The target is a cyclic nucleotide-binding domain-containing protein from Pseudonocardiales.

Target sequence: MSSPPAPGLYCVFRRREVVIPAGDQLPYVDEDWADALVVVASGEVDLCCSRGGSRRFGPGSLLFFVGLGLVALRNPGLGPTVLVAHSRS

Starting nanobody, numbered sequentially along the chain: QVQLVETGGGLVQPGGSLRLSCTASGFTFSSRAMTWYRQAPGKQRELVAVIGRSGKSTNYTDSVRGRFTISRDNTKNMVYLQMNSLKPEDTAVYYCNVNGKDSWGQGTQVTVSS

In silico complex, binder last:
């Protein structure tokens, strides 16, 4: 175990879950994900690009969305997709 | 309770312009991204544009990019869609929506016909 951090000096992260129901999608803007490190906790997600094409990621994937030209996050599966976003703010 | 009222639709010639407005209430407007969708008869509702909560980030579906502009006014709880260079394939009922919510207004009809 590493030593405890110095008093008054902590890394603060926010955690949120985003659920995309089966067959559904979530419109994407960079602002909503600007400082987020995203884990696919369950299900699959398609990262849909504005100029066509998509890439599919499954559970355990670690993603950073900003700057990829995304227009939507799509759930191609038959069950819910759960994304867990870790951000500083 | 989320309430969304779309206005500004109408009949226009190809190449014409319209500006759609959406009045939003029942939630903290400035904390939510807003989206425009459209639905043509017999088709699924499709994404048109999305705008981030501050108005700084936008995205568009490929078929409207460069022709449509989404904007918002957080002091008036309004979201807008400026539609230029309209084409017959833009004919649809247009809906605004709070991103990630399943709440819909009546929509506003846009018809592009010569």
């Amino acid at each position: 175990m590493s030593s405890p951090p110095a008093p008054g000096l902590y890394c603060v992260f926010r955690r949120r879950e985003v659920v995309i129901p089966a067959g559904d999608q979530l419109p994407y803007v960079d602002e909503d994900w600007a400082d987020a490190l995203v884990v696919v906790a369950s299900g699959e997600v398609d990262l849909c690009c504005s100029r066509g094409g998509s890439r599919r990621f499954g559970p355990g994937s670690l993603l950073f969305f900003v700057g990829l030209g995304l227009v939507a996050l799509r759930n191609p599966g038959l069950g819910p997709t759960v994304l867990v976003a870790h951000s500083r703010s | 309770q989320v309430q969304l009222v779309e206005t500004g639709g109408g009949l226009v010639q190809p190449g014409g312009s319209l500006r759609l407005s959406c009045t939003a209430s029942g939630f903290t407007f400035s904390s939510r991204a807003m989206t425009w969708y459209r639905q043509a008869p017999g088709k699924q509702r499709e994404l048109v544009a999305v705008i981030g909560r501050s108005g700084k980030s936008t995205n568009y579906t490929d078929s409207v990019r460069g022709r449509f502009t989404i904007s918002r006014d957080n002091t008036k709880n309004m979201v807008y869609l400026q539609m230029n260079s309209l084409k017959p394939e833009d004919t649809a009922v247009y809906y605004c929506n709070v991103n990630g919510k399943d709440s819909w207004g009546q929509g506003t009809q846009v018809t592009v016909s010569s």

Nothing here was measured; all structures and outcomes are computed predictions.

The first variant, A33->T in the binder's CDR1, was predicted to perform far better than the starting design. The alanine form had no reliable placement on the target, whereas T33 hydrogen-bonded to target D32. Offering that carboxylate a hydroxyl probably helped fix the orientation. This variant became the parent sequence.

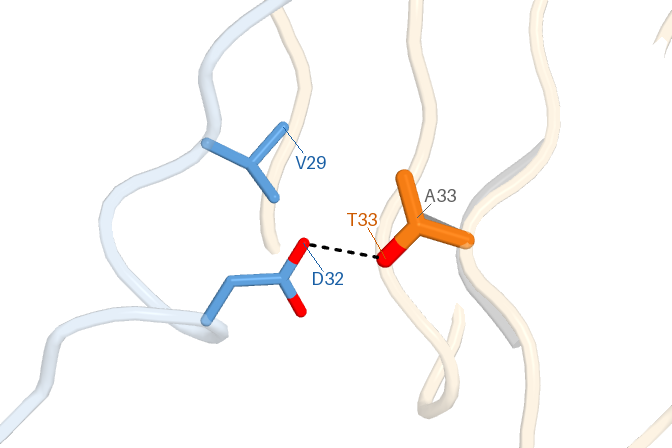
A33->T is shown with the old side chain in gray, the new one in orange, and target V29 and D32 in blue. These views use one predicted model apiece and draw its polar contacts as dashes; the text follows the consensus of the predictions, so the two can differ.

The variant combining I51->T in CDR2 with G100->K in CDR3 was expected to bind less tightly than the parent sequence. Binder position 51 made no persistent contact either way. G100 had grazed target L26, but the lysine found no lasting partner, and neighbouring binder N99 lost its hydrogen bond to the target P27 backbone. Replacing the flexible glycine may have disturbed the loop. Neither substitution was kept.

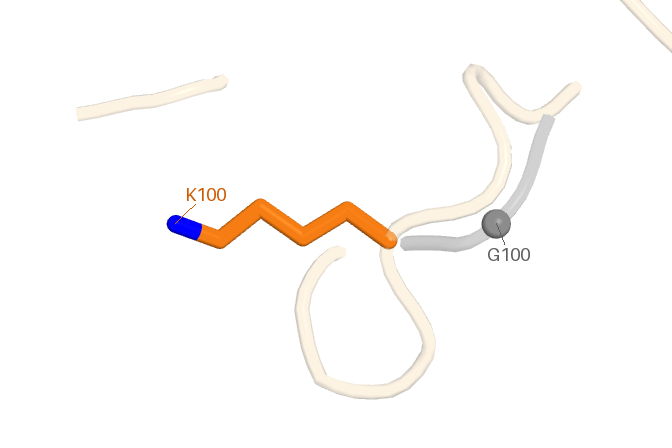
G100->K is shown with the old binder laid onto the new pose and no target residue close enough to draw.

Together, S57->L and G100->L made predicted binding far worse. Binder S57 had rested against target V29, and G100 had brushed target L26. With both leucines present, no dependable complex emerged, so the damage could not be assigned to either site.

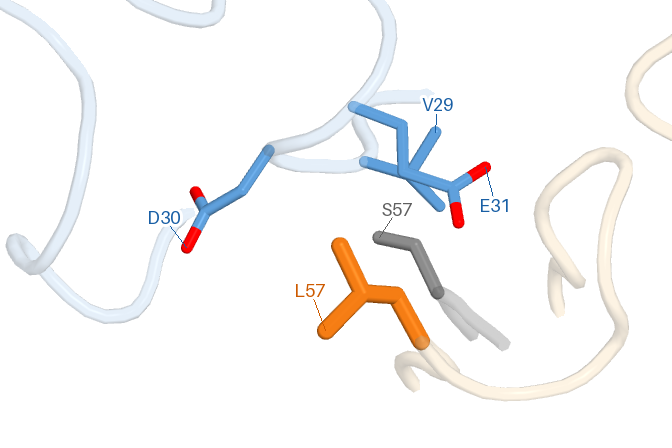
S57->L is shown with target V29, D30 and E31.

Introduced into CDR2, G52->Y and S54->D were a large setback for modelled binding. Binder G52 had lain just within reach of target V29 and E31, while S54 hydrogen-bonded to E31 through both backbone and side chain. The variant had no well-defined docking. Plausibly, the tyrosine was too bulky or the aspartate repelled the glutamate.

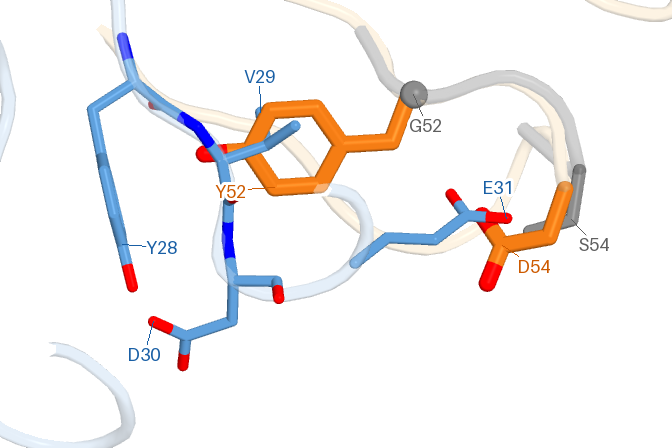
G52->Y and S54->D are laid onto the earlier design's pose, beside target Y28, V29, D30 and E31.

S54->R alone was expected to lower affinity sharply. The arginine kept the backbone hydrogen bond to target E31 and replaced the hydroxyl's bond with a salt bridge, but binder R53 lost its own backbone bond to E31. Complementary charge apparently could not make up for the close fit of a small serine, and S54 stayed.

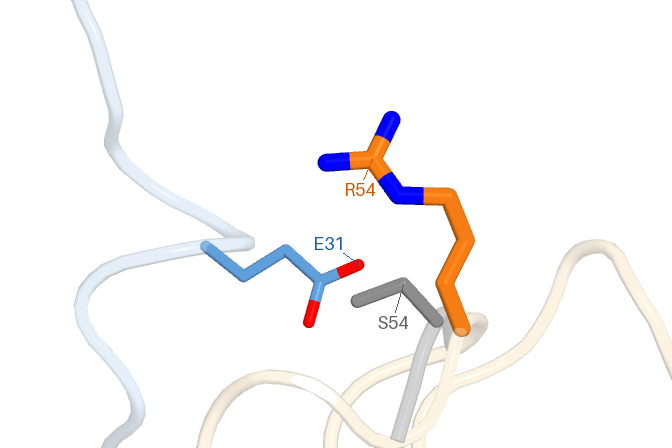
S54->R is shown with target E31.

The variant carrying G52->K and N99->G performed far worse than the parent sequence in the predictions and could not be placed with confidence. It put a long side chain where binder G52 had approached target V29 and E31, and removed the asparagine that had lain against target P27 and bonded to its backbone. Either change could have been responsible.

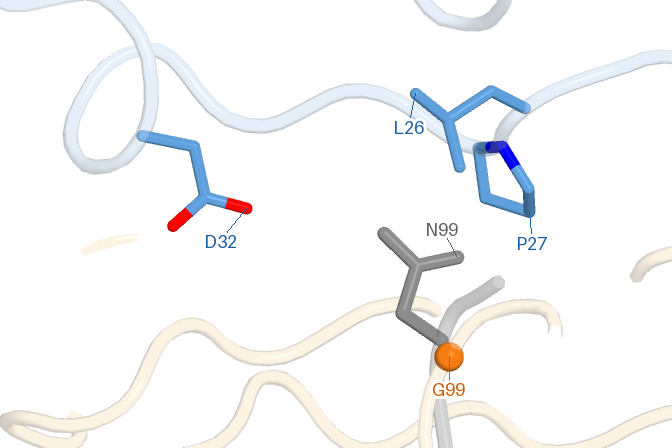
N99->G is laid onto the earlier design's pose, beside target L26, P27 and D32.

The N99->I form was computed to be on a par with the parent sequence. Isoleucine gave up the hydrogen bond to the target P27 backbone but lay against both L26 and P27, so added hydrophobic contact seemingly offset the polar loss. With no clear gain, N99 was retained.

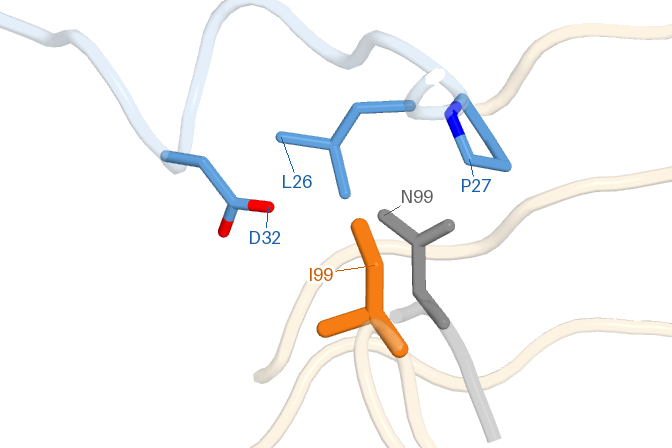
N99->I is shown with target L26, P27 and D32.

The variant with S54->G and S57->V was expected to bind far less tightly, and it had no convincing binding mode. Glycine removed the hydroxyl that had bonded to target E31, while valine put a branched side chain where serine had met target V29. The lost bond is a plausible cause, although the pair did not isolate it.

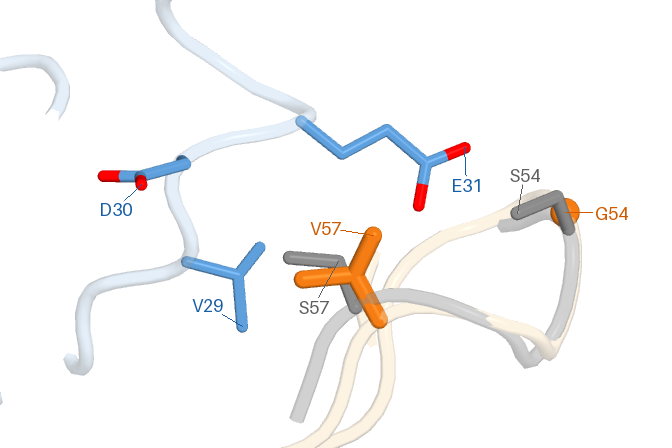
S57->V and S54->G are shown with target V29, D30 and E31.

R53->Y made the binder's predicted binding worse. The arginine had formed salt bridges with target E31 and D32, as well as a backbone hydrogen bond to E31. Tyrosine preserved only the packing against E31, suggesting that this acidic helical stretch favors a positive charge at binder position 53.

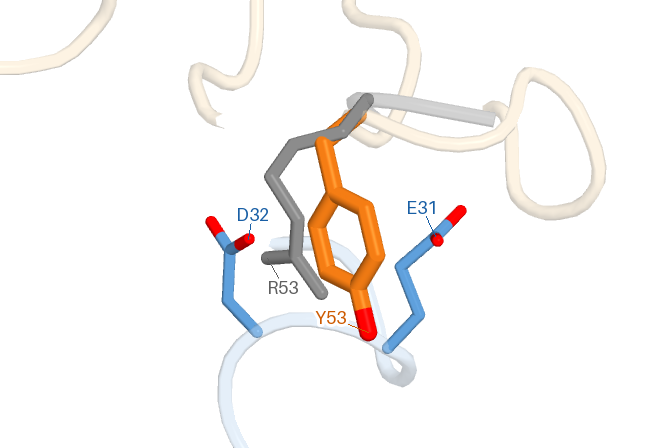
R53->Y is shown with target E31 and D32.

Combining T33->S with N99->I was a large setback for computed binding. Binder S33 still hydrogen-bonded to target D32, and I99 touched target P27 without the asparagine's bond. Because N99->I alone had been neutral, the result pointed to threonine's methyl group, at least in this combination. The methyl may orient the hydroxyl, but the contacts did not explain so large a loss.

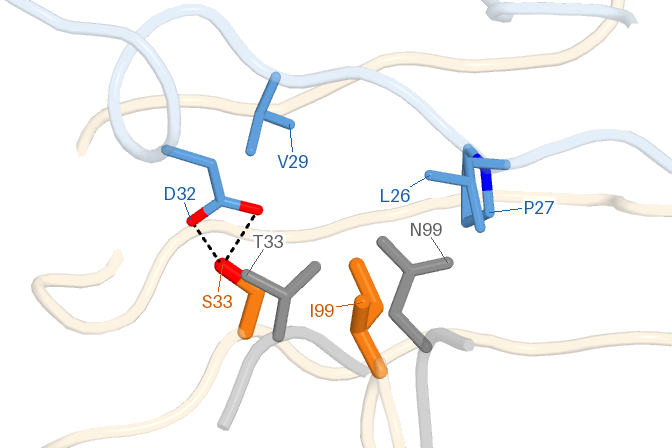
N99->I and T33->S are shown with target L26, P27, V29 and D32.

I51->L and N59->S, both in CDR2, were expected to raise affinity greatly. Binder L51 just reached target V29, where isoleucine had made no stable contact. S59 kept the asparagine's hydrogen bond to the target Y28 backbone and its contact with target V71, but not its bond to the L70 backbone.

Elsewhere, binder L47 gained packing against target V71, binder V50 met target Y28, and the backbone of binder Y60 bonded to target S50. In exchange, binder R53 lost its salt bridge to target E31, and binder N99 let go of target P27. The pair may have let the surface around CDR2 seat more closely, though neither substitution could be credited alone. Both joined T33 in the new parent sequence.

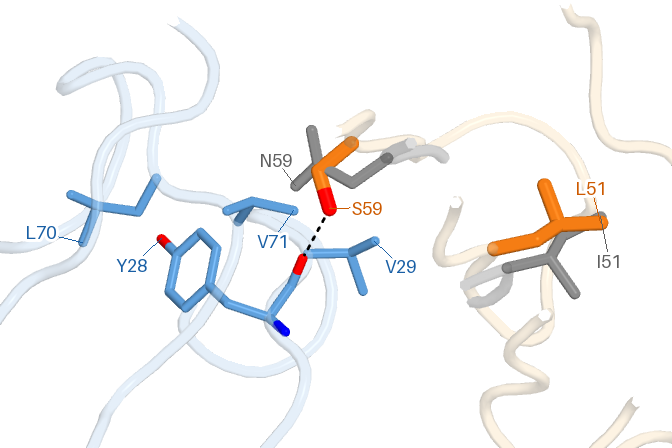
N59->S and I51->L are shown with target Y28, V29, L70 and V71.

The variant with T35->I and S59->N performed far worse than this parent sequence in the modelling. Binder I35 still met target P27, and N59 regained the bond to the target L70 backbone. However, binder L47 and V50 lost their contacts with target V71 and Y28, respectively, and binder S57 lost a bond to the target D30 backbone. This fitted the idea that serine at 59 permits closer seating, although I35 may have contributed.

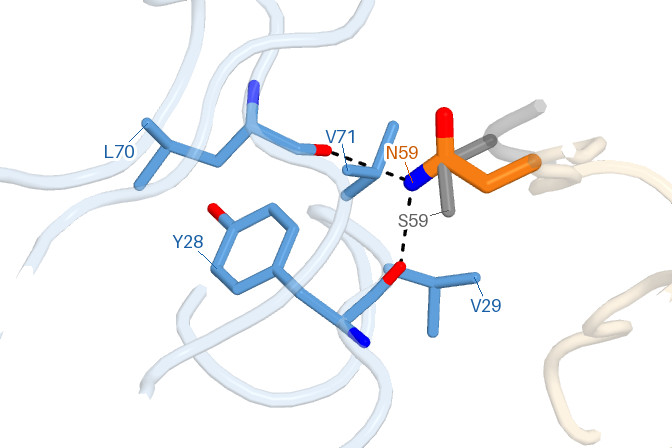
S59->N is shown with target Y28, V29, L70 and V71.

The form carrying R53->Y and S59->I was predicted to fare far worse, with no trustworthy position on the target. Tyrosine could not reproduce the arginine's salt bridge to target D32, and isoleucine had no hydroxyl for the target Y28 backbone, so two polar anchors were probably lost together.

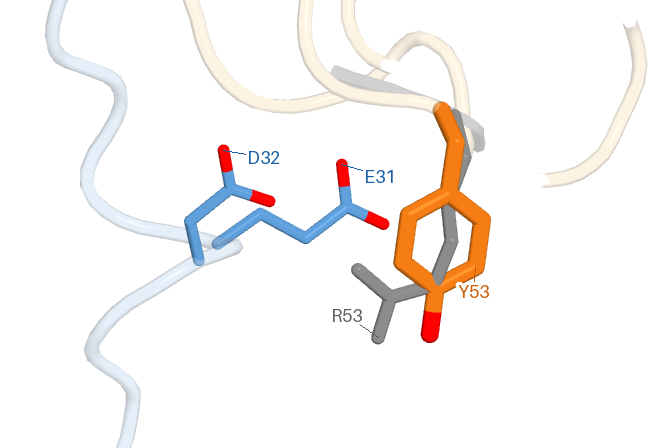
R53->Y is laid onto the earlier design's pose, beside target E31 and D32.

The T35->Y variant was expected to bind much more weakly than the parent sequence. Binder T35, in CDR1, had sat against target P27, whereas the tyrosine form found no settled orientation. Most likely the ring was too large for the space beside the proline.

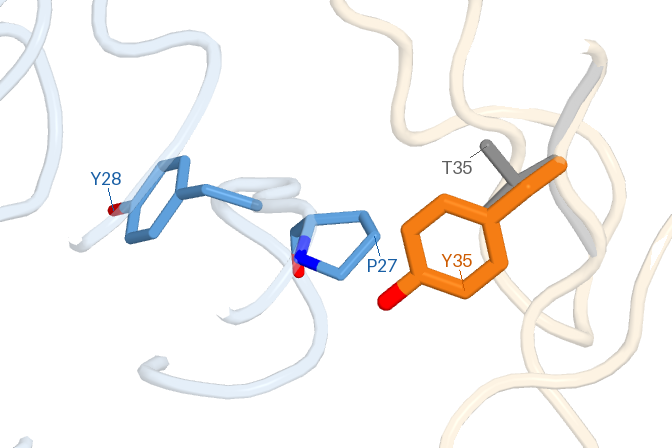
T35->Y is laid onto the earlier design's pose, beside target P27 and Y28.

T58->L with S59->G made modelled binding far worse, and the nanobody docked differently. Binder T58 had skimmed target V29, but L58 lightly touched target P21 instead. G59 kept neither of the serine's contacts with target Y28 and V71, suggesting that smallness alone was not enough there.

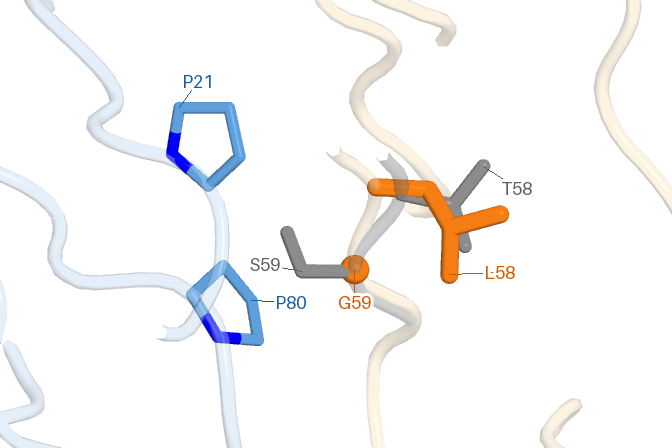
S59->G and T58->L are shown with target P21 and P80, with the old binder laid onto the new pose.

R53->Y with S57->F was expected to lower affinity steeply. Binder Y53 hydrogen-bonded to target E31 but lacked the salt bridge to D32. F57 leaned on target V29, giving up the serine's bonds to the target D30 and E31 backbone. The binder shifted: its N99 regained target P27, while its T35, L47 and V50 lost contact with target P27, V71 and Y28, respectively. The aromatic bulk may have displaced CDR2, and neither substitution was kept.

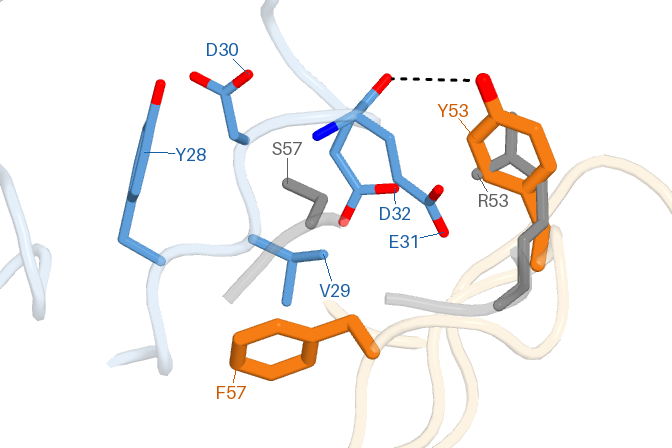
R53->Y and S57->F are shown with target Y28, V29, D30, E31 and D32.

The best design overall carried A33->T, I51->L and N59->S. It had a confidently modelled interface and was predicted to bind far better than the start.

Final sequence: QVQLVETGGGLVQPGGSLRLSCTASGFTFSSRTMTWYRQAPGKQRELVAVLGRSGKSTSYTDSVRGRFTISRDNTKNMVYLQMNSLKPEDTAVYYCNVNGKDSWGQGTQVTVSS

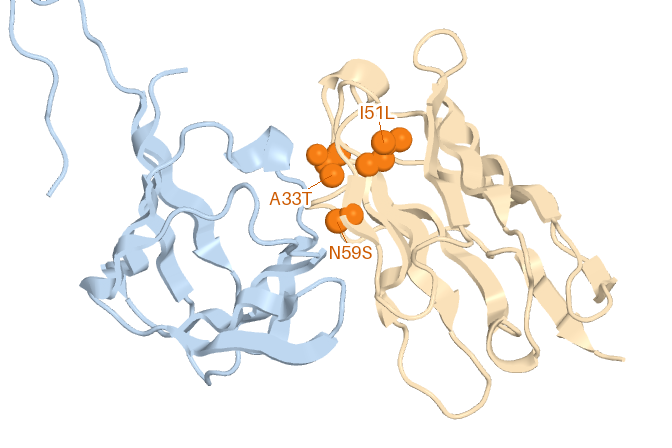
The whole final complex shows the target in pale blue and the binder in pale orange, with side chains that differ from the start as orange spheres.

For this target, the predictions favor a binder that meets the acidic D30 to D32 stretch with well-placed polar groups. That means threonine at binder position 33 and arginine at 53 for target D32, with serines at 54 and 57 for target E31 and the adjoining backbone. Alongside these, they favor a compact T35 and hydrophobic L47 and V50 on the binder, covering target P27 to V29 and V71. Binder S59, paired with L51, supplies a small hydrogen-bonding group for the target Y28 backbone, while the backbones of binder Y60 and D62 hold target S50. Binder position 99 tolerated isoleucine as a single substitution.

The predictions disfavor tyrosine at binder position 35 or 53, and arginine at 54 despite the nearby acid. Less certainly, because these came only in pairs, they also disfavor serine at 33, bulky residues at 52 or 100, and replacing the serines at 57 and 59.